# Antibody Fv variants against a DUF2007 domain-containing protein

The target is a DUF2007 domain-containing protein from Cyanobacteriota.

Target sequence: METKEKIEFAGLPLAVYREIAAHLRQVEGVEVDLIPQSSPQFDYNQSQIGGLWMSWTLNASSKSRQRVKQILAYYQAKLL

Starting Fv, numbered sequentially along each chain: VH: QVQLVQSGAEVKKPGASVKVSCKASGYTYTRDFTNWVRQATGQGLEWMGWMDFNEGDTGYAQKFQGRVTMTRNTSISTAYMELSSLRSEDTAVYYCARRITIRRGGGLTSEEVWGQGTTVTVSS VL: QSVLTQPPSVSAAPGQKVTISCSGSSSNIGSEPIYWYQQLPGTAPKLLIFSNNKRPSGIPDRFSGSKSGTSATLGITGLQTGDEADYYCGTYLLKPTLSWVFGGGTKLTVL

All structures and binding outcomes described here are computed predictions, not measurements.

## Heavy Leu108Phe + light Leu98Trp

Two leucines become aromatic: heavy Leu108, which rests on target Glu8 and Ala10, and light Leu98, which touches target Gln70, Ala73 and Tyr74. The pair is predicted to be severely damaging relative to the starting Fv, which remains the parent sequence. No reliable bound arrangement emerges, possibly because one or both rings crowd the interface.

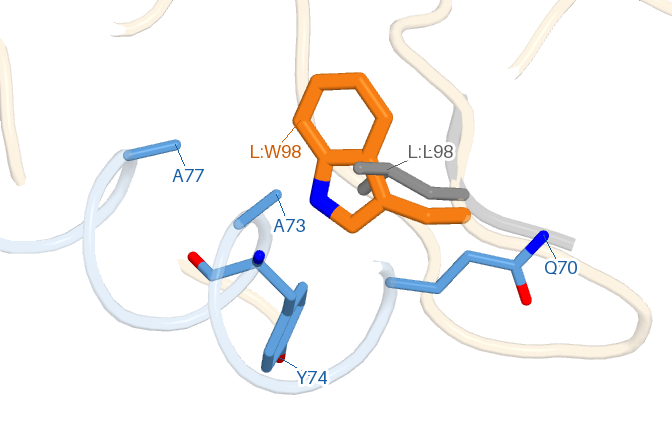
Light Leu98Trp is shown with the old side chain gray, the new one orange, and target Gln70, Ala73, Tyr74 and Ala77 blue. These views use one predicted model apiece and draw its polar contacts as dashes; the text goes by what most predictions agree on, which may be fewer bonds.

## Heavy Asp57Ile + light Ser99Gln

Heavy Asp57, which touches target Lys69, becomes isoleucine, and light Ser99, which has no lasting target contact, becomes glutamine. This variant is predicted to be highly damaging. Its placement on the target is uncertain, so contacts cannot show which swap is responsible.

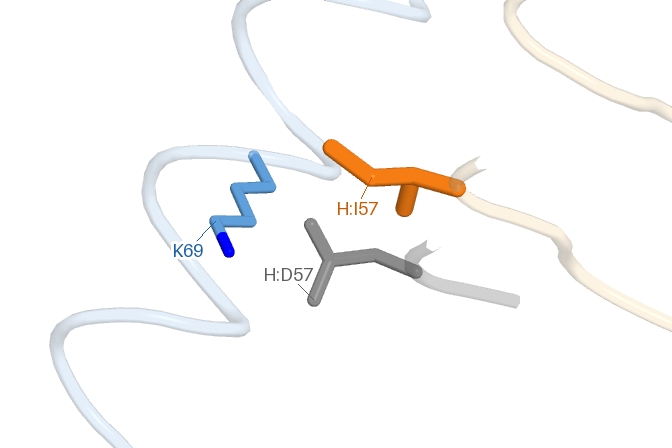
Heavy Asp57Ile appears with target Lys69.

## Heavy Ser110Met

Methionine replaces heavy Ser110, a CDR-H3 residue lying against target Leu79. On its own, this swap is predicted to be strongly damaging. The complex cannot be modelled with confidence, which may mean that the position lacks room for a long side chain.

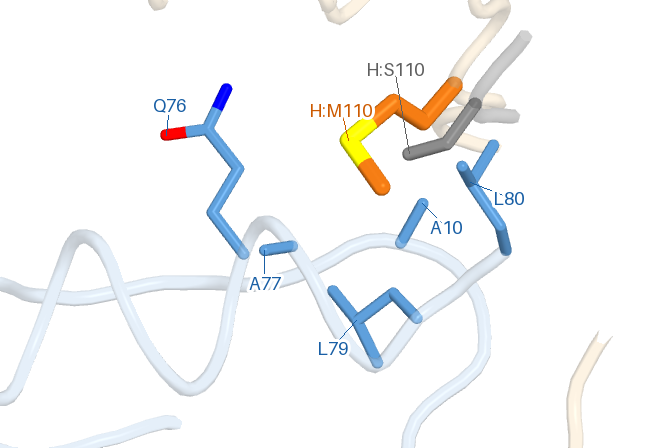
Heavy Ser110Met is drawn with target Ala10, Gln76, Leu79 and Leu80.

## Heavy Arg99Phe + heavy Glu111Val

Two charged CDR-H3 residues become hydrophobic. Heavy Arg99 lies against target Ala77 and Leu80, while heavy Glu111 only grazes that leucine. The combination is predicted to be advantageous and becomes the parent sequence.

Heavy Phe99 keeps the contact with target Ala77, and heavy Val111 has no consistent target partner. Elsewhere, heavy Arg31 gains a hydrogen bond to the target Glu8 backbone and contact with target Phe9, while light Leu94 reaches target His23. A nonpolar ring may suit the alanine's methyl group, although neither swap can be credited separately.

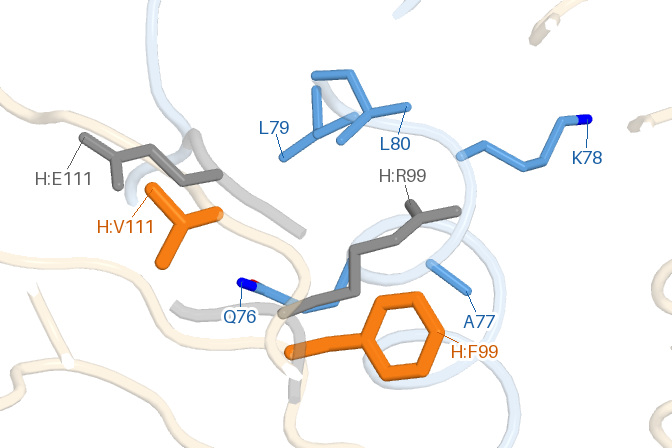
Heavy Arg99Phe + heavy Glu111Val is shown with target Gln76 through Leu80.

## Light Leu98Tyr

Tyrosine replaces light Leu98, which now touches target Gln70 and Tyr74 and hydrogen-bonds to that glutamine through its backbone. Predicted to be advantageous, the swap joins the parent sequence.

Light Tyr98 keeps these interactions and adds target Ala73. Light Glu32 gains a salt bridge with target Lys78, while heavy Trp50 loses contact with target Gln66. The ring probably covers this face of the target helix more fully than leucine does.

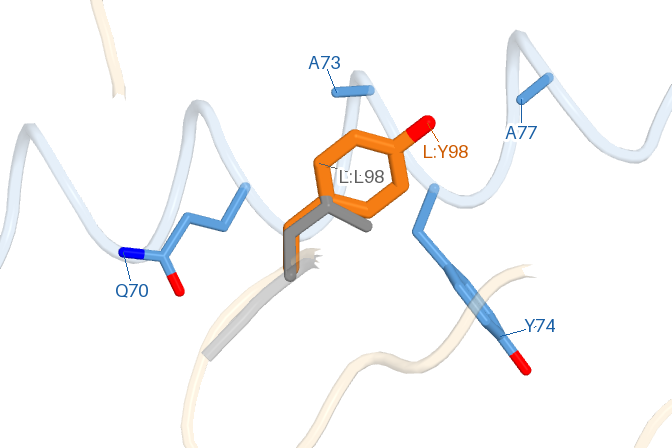
Light Leu98Tyr appears beside target Gln70, Ala73, Tyr74 and Ala77.

## Heavy Phe99Arg + heavy Leu108Ser

Heavy Phe99, resting on target Ala77, returns to arginine, and heavy Leu108, covering target Glu8, Phe9 and Ala10, shrinks to serine. The predicted effect is very damaging, and the parent sequence stands.

Heavy Arg99 hydrogen-bonds to the backbone of target Ala77 and Leu79 and touches target Leu80. However, heavy Ser108 makes no stable contact, and heavy Asp52 loses its salt bridge with target Lys69. The new hydrogen bonds apparently cannot repay the lost packing and charge pairing.

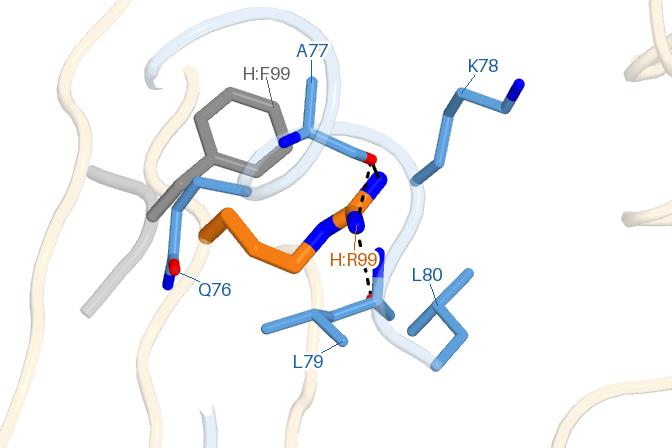
Heavy Phe99Arg is drawn with target Gln76 through Leu80.

## Heavy Asp57Ile

The only swap here places isoleucine at heavy Asp57, which now forms a salt bridge with target Arg65 and touches target Lys69. It is predicted to be tolerated, with essentially no change, and is not adopted.

Heavy Ile57 lies along target Arg65, Gln66 and Lys69, and heavy Phe33 and Trp50 gain packing. The salt bridges from heavy positions 55 and 57 to target Arg65 disappear, so gains and losses plausibly cancel.

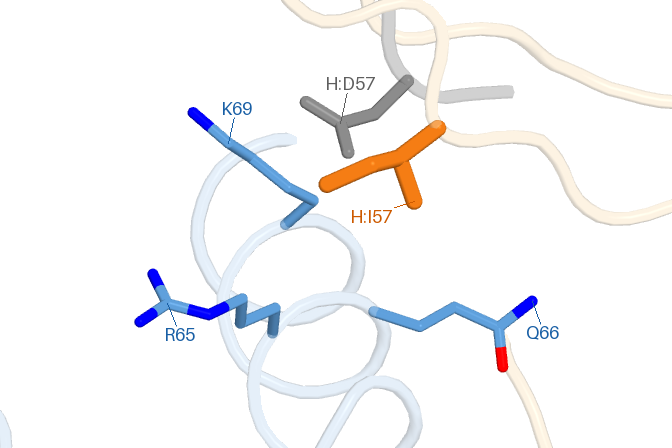
Heavy Asp57Ile is shown beside target Arg65, Gln66 and Lys69.

## Heavy Phe33Tyr + heavy Thr101Asp

This variant adds a hydroxyl to heavy Phe33, which covers target Leu72, Ala73 and Gln76, and puts aspartate at heavy Thr101, which hydrogen-bonds to the same glutamine. Together the swaps are predicted to be severely damaging. No dependable complex results. Burying a new hydroxyl or charge could be costly, but the two effects cannot be separated.

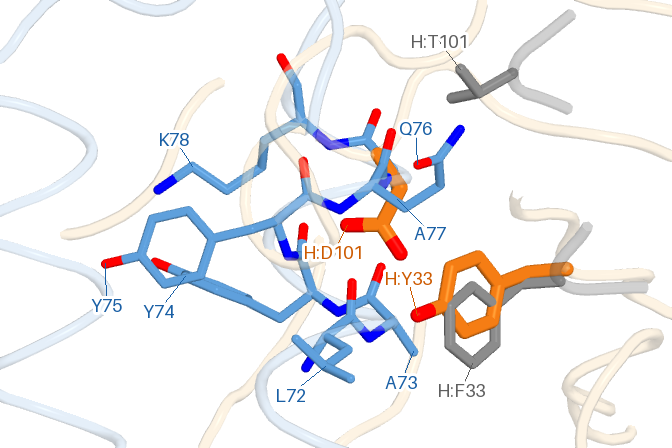
Heavy Phe33Tyr + heavy Thr101Asp is overlaid on the parent pose, with target Leu72 through Lys78.

## Heavy Ser110Tyr + light Leu94Tyr

Both positions receive tyrosine. Heavy Ser110 brushes target Ala10, Gln76, Leu79 and Leu80, while light Leu94 nestles among target His23, Arg67, Gln70, Ile71 and Tyr74. A strongly damaging outcome is predicted. The Fv has no well-defined position on the target, perhaps because one or both sites are too enclosed for a ring.

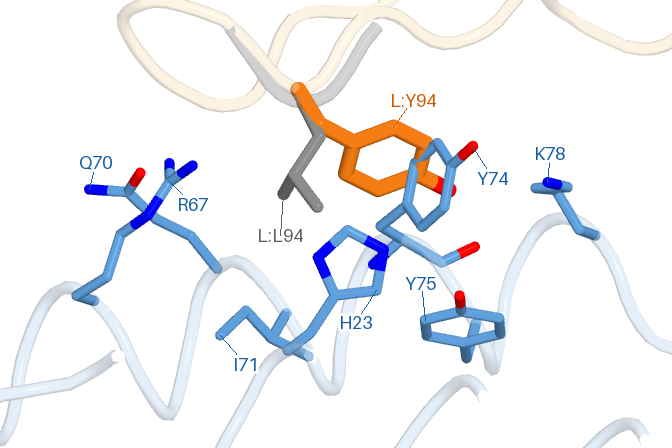
Light Leu94Tyr is superimposed on the parent pose, with target His23, Arg67, Gln70, Ile71 and Tyr74.

## Heavy Asp57Ile + heavy Thr101Ile

Isoleucine replaces both heavy Asp57, the partner of target Arg65 and Lys69, and heavy Thr101, which hydrogen-bonds to target Gln76. The variant is predicted to be advantageous, and both swaps enter the parent sequence.

Heavy Ile57 again trades its salt bridge for packing along target Arg65, Gln66 and Lys69. Heavy Ile101 contacts target Phe9 and Gln76, while heavy Arg31 takes up hydrogen bonding to that glutamine. Because heavy Asp57Ile alone is neutral in the same background, the gain probably comes from heavy Ile101, whose larger nonpolar side chain reaches the target phenylalanine.

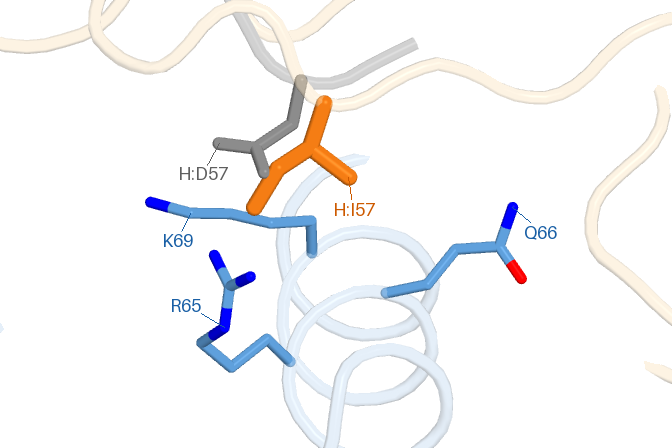
Heavy Asp57Ile appears with target Arg65, Gln66 and Lys69.

## Heavy Trp50Glu

Glutamate replaces heavy Trp50, which spans target Gln66, Lys69 and Gln70 from CDR-H2. This single swap is predicted to be highly damaging and is discarded. The binding geometry is unresolved. Any attraction to the lysine seems a poor substitute for a broad ring lying across the helix.

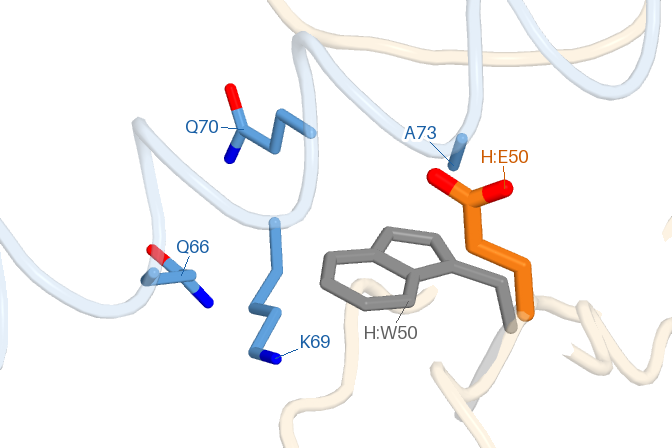
Heavy Trp50Glu is laid onto the parent pose, with target Gln66, Lys69, Gln70 and Ala73.

## Heavy Ile57Leu + light Leu93Ile

Each residue becomes its isomer. Heavy Ile57 contacts target Arg65, Gln66 and Lys69, whereas light Leu93 only skims target Tyr74. The swaps are predicted to be tolerated but neutral, leaving the parent sequence unchanged. Heavy Leu57 retains target Arg65 and Lys69, and light Ile93 remains marginal, suggesting that exact branching matters little at these positions.

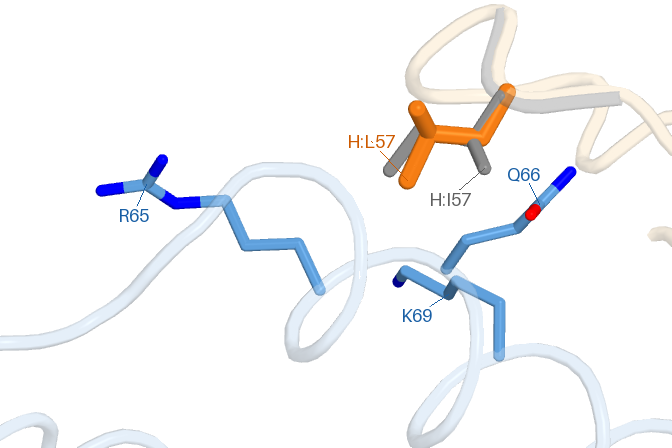
Heavy Ile57Leu is drawn beside target Arg65, Gln66 and Lys69.

## Heavy Glu55Asp + light Glu32Arg

One swap shortens heavy Glu55, which forms a salt bridge with target Lys69 near the like-charged target Glu5. The other reverses the charge of light Glu32, which touches and hydrogen-bonds to target Tyr74 and pairs with target Lys78. The result is predicted to be severely damaging. Without a trustworthy complex, repulsion from target Lys78 and a shorter reach toward target Lys69 both remain possible causes.

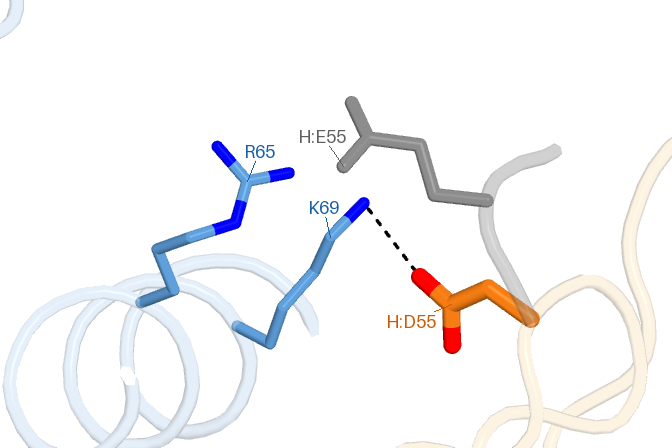
Heavy Glu55Asp is shown with target Arg65 and Lys69.

## Heavy Leu108Ser + light Leu94Phe

Serine replaces heavy Leu108 over target Glu8 and Ala10. Phenylalanine replaces light Leu94, which sits among target His23, Arg67, Gln70, Ile71 and Tyr74, its backbone hydrogen-bonded to the arginine. The prediction for this pair is strongly damaging.

Heavy Ser108 keeps only target Ala10, and light Phe94 keeps only target Ile71 and Tyr74, without the hydrogen bond. Serine may be too small for its site and phenylalanine poorly shaped for the other.

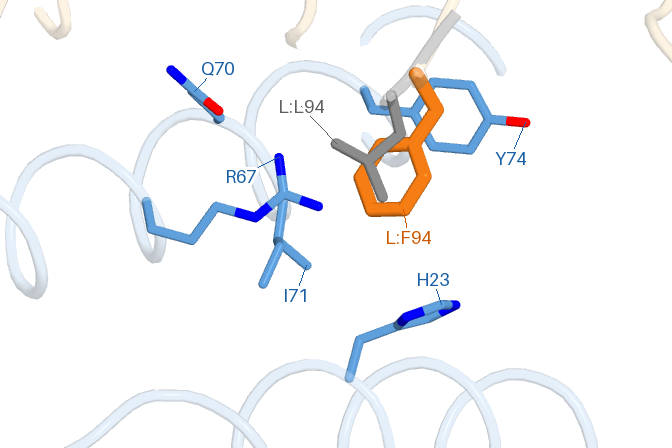
Light Leu94Phe appears with target His23, Arg67, Gln70, Ile71 and Tyr74.

## Light Tyr92Gly + light Tyr98Thr

This variant removes two CDR-L3 rings: light Tyr92 from target Tyr74 and Ala77, and light Tyr98 from target Gln70, Ala73 and Tyr74. Their joint removal is predicted to be very damaging.

Light Gly92 scarcely reaches the target. Light Thr98 hydrogen-bonds to the target Gln70 backbone but loses target Ala73, and light Leu94 loses packing against target Arg67 and Gln70. The smaller residues probably leave the loop less well seated on the helix.

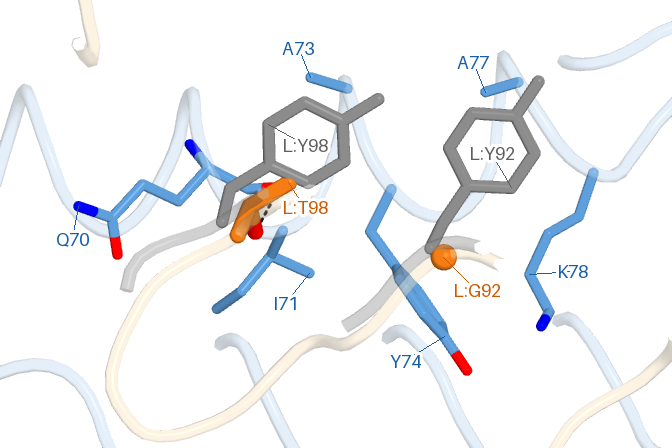
Light Tyr92Gly + light Tyr98Thr is drawn with target Gln70, Ala73, Tyr74, Ala77 and Lys78.

## Heavy Ile57His + heavy Arg103Asn

Histidine replaces heavy Ile57 along target Arg65, Gln66 and Lys69, and asparagine replaces heavy Arg103, the salt-bridge partner of target Glu8. These swaps are predicted to be highly damaging, and neither is kept. Heavy His57 touches only target Lys69, while heavy Asn103 has no persistent contact. The missing salt bridge, the reduced packing or both could explain the decline.

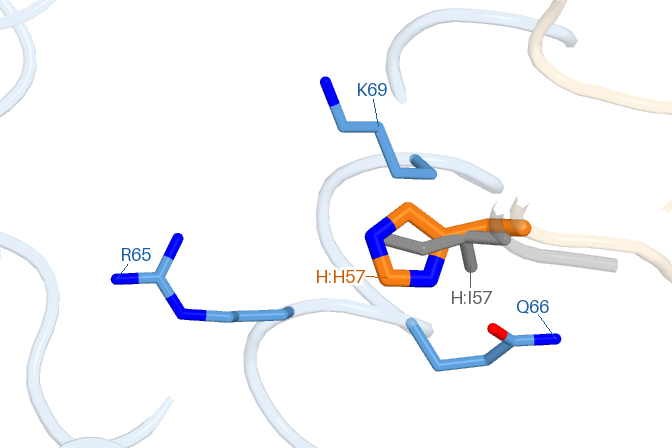
Heavy Ile57His is shown beside target Arg65, Gln66 and Lys69.

## Heavy Asp57Ile + Arg99Phe + Thr101Ile + Glu111Val, with light Leu98Tyr

The best design overall carries these five swaps. Together they are predicted to be strongly advantageous relative to the starting Fv, and the interface is modelled with confidence.

Final Fv: VH: QVQLVQSGAEVKKPGASVKVSCKASGYTYTRDFTNWVRQATGQGLEWMGWMDFNEGITGYAQKFQGRVTMTRNTSISTAYMELSSLRSEDTAVYYCARFIIIRRGGGLTSVEVWGQGTTVTVSS VL: QSVLTQPPSVSAAPGQKVTISCSGSSSNIGSEPIYWYQQLPGTAPKLLIFSNNKRPSGIPDRFSGSKSGTSATLGITGLQTGDEADYYCGTYLLKPTYSWVFGGGTKLTVL

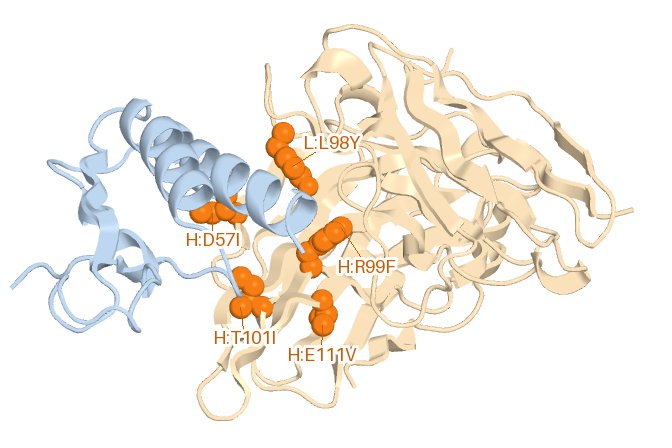
The final complex is shown with the target pale blue, the binder pale orange and the side chains that differ from the start as orange spheres.

## What the predictions favor

The predictions favor aromatic and aliphatic coverage of the target helix from Arg65 to Lys78. Heavy Trp50, Phe33 and Phe99 and light Tyr92 and Tyr98 supply the rings, while light Leu94 fits between that helix and target His23. Single swaps directly support heavy Trp50 and light Tyr98; the other assignments rest on contacts and paired swaps.

Beside the helix, target Glu8, Phe9 and Ala10 appear best served by branched nonpolar residues at heavy positions 101 and 108. Heavy position 110 favors serine over the larger residues tried, whereas heavy position 57 accepts aspartate, isoleucine or leucine. The favored design also matches charges: heavy Asp52 and Glu55 with target Lys69, heavy Arg103 with target Glu8, and light Glu32 with target Lys78.

The clearest swaps to avoid are heavy Trp50Glu and heavy Ser110Met. With less certainty about individual causes, the predictions also disfavor aromatic residues at light position 94, serine at heavy position 108, added polarity at heavy positions 33 and 101, and removing or reversing the charges that face target Glu8 and Lys78.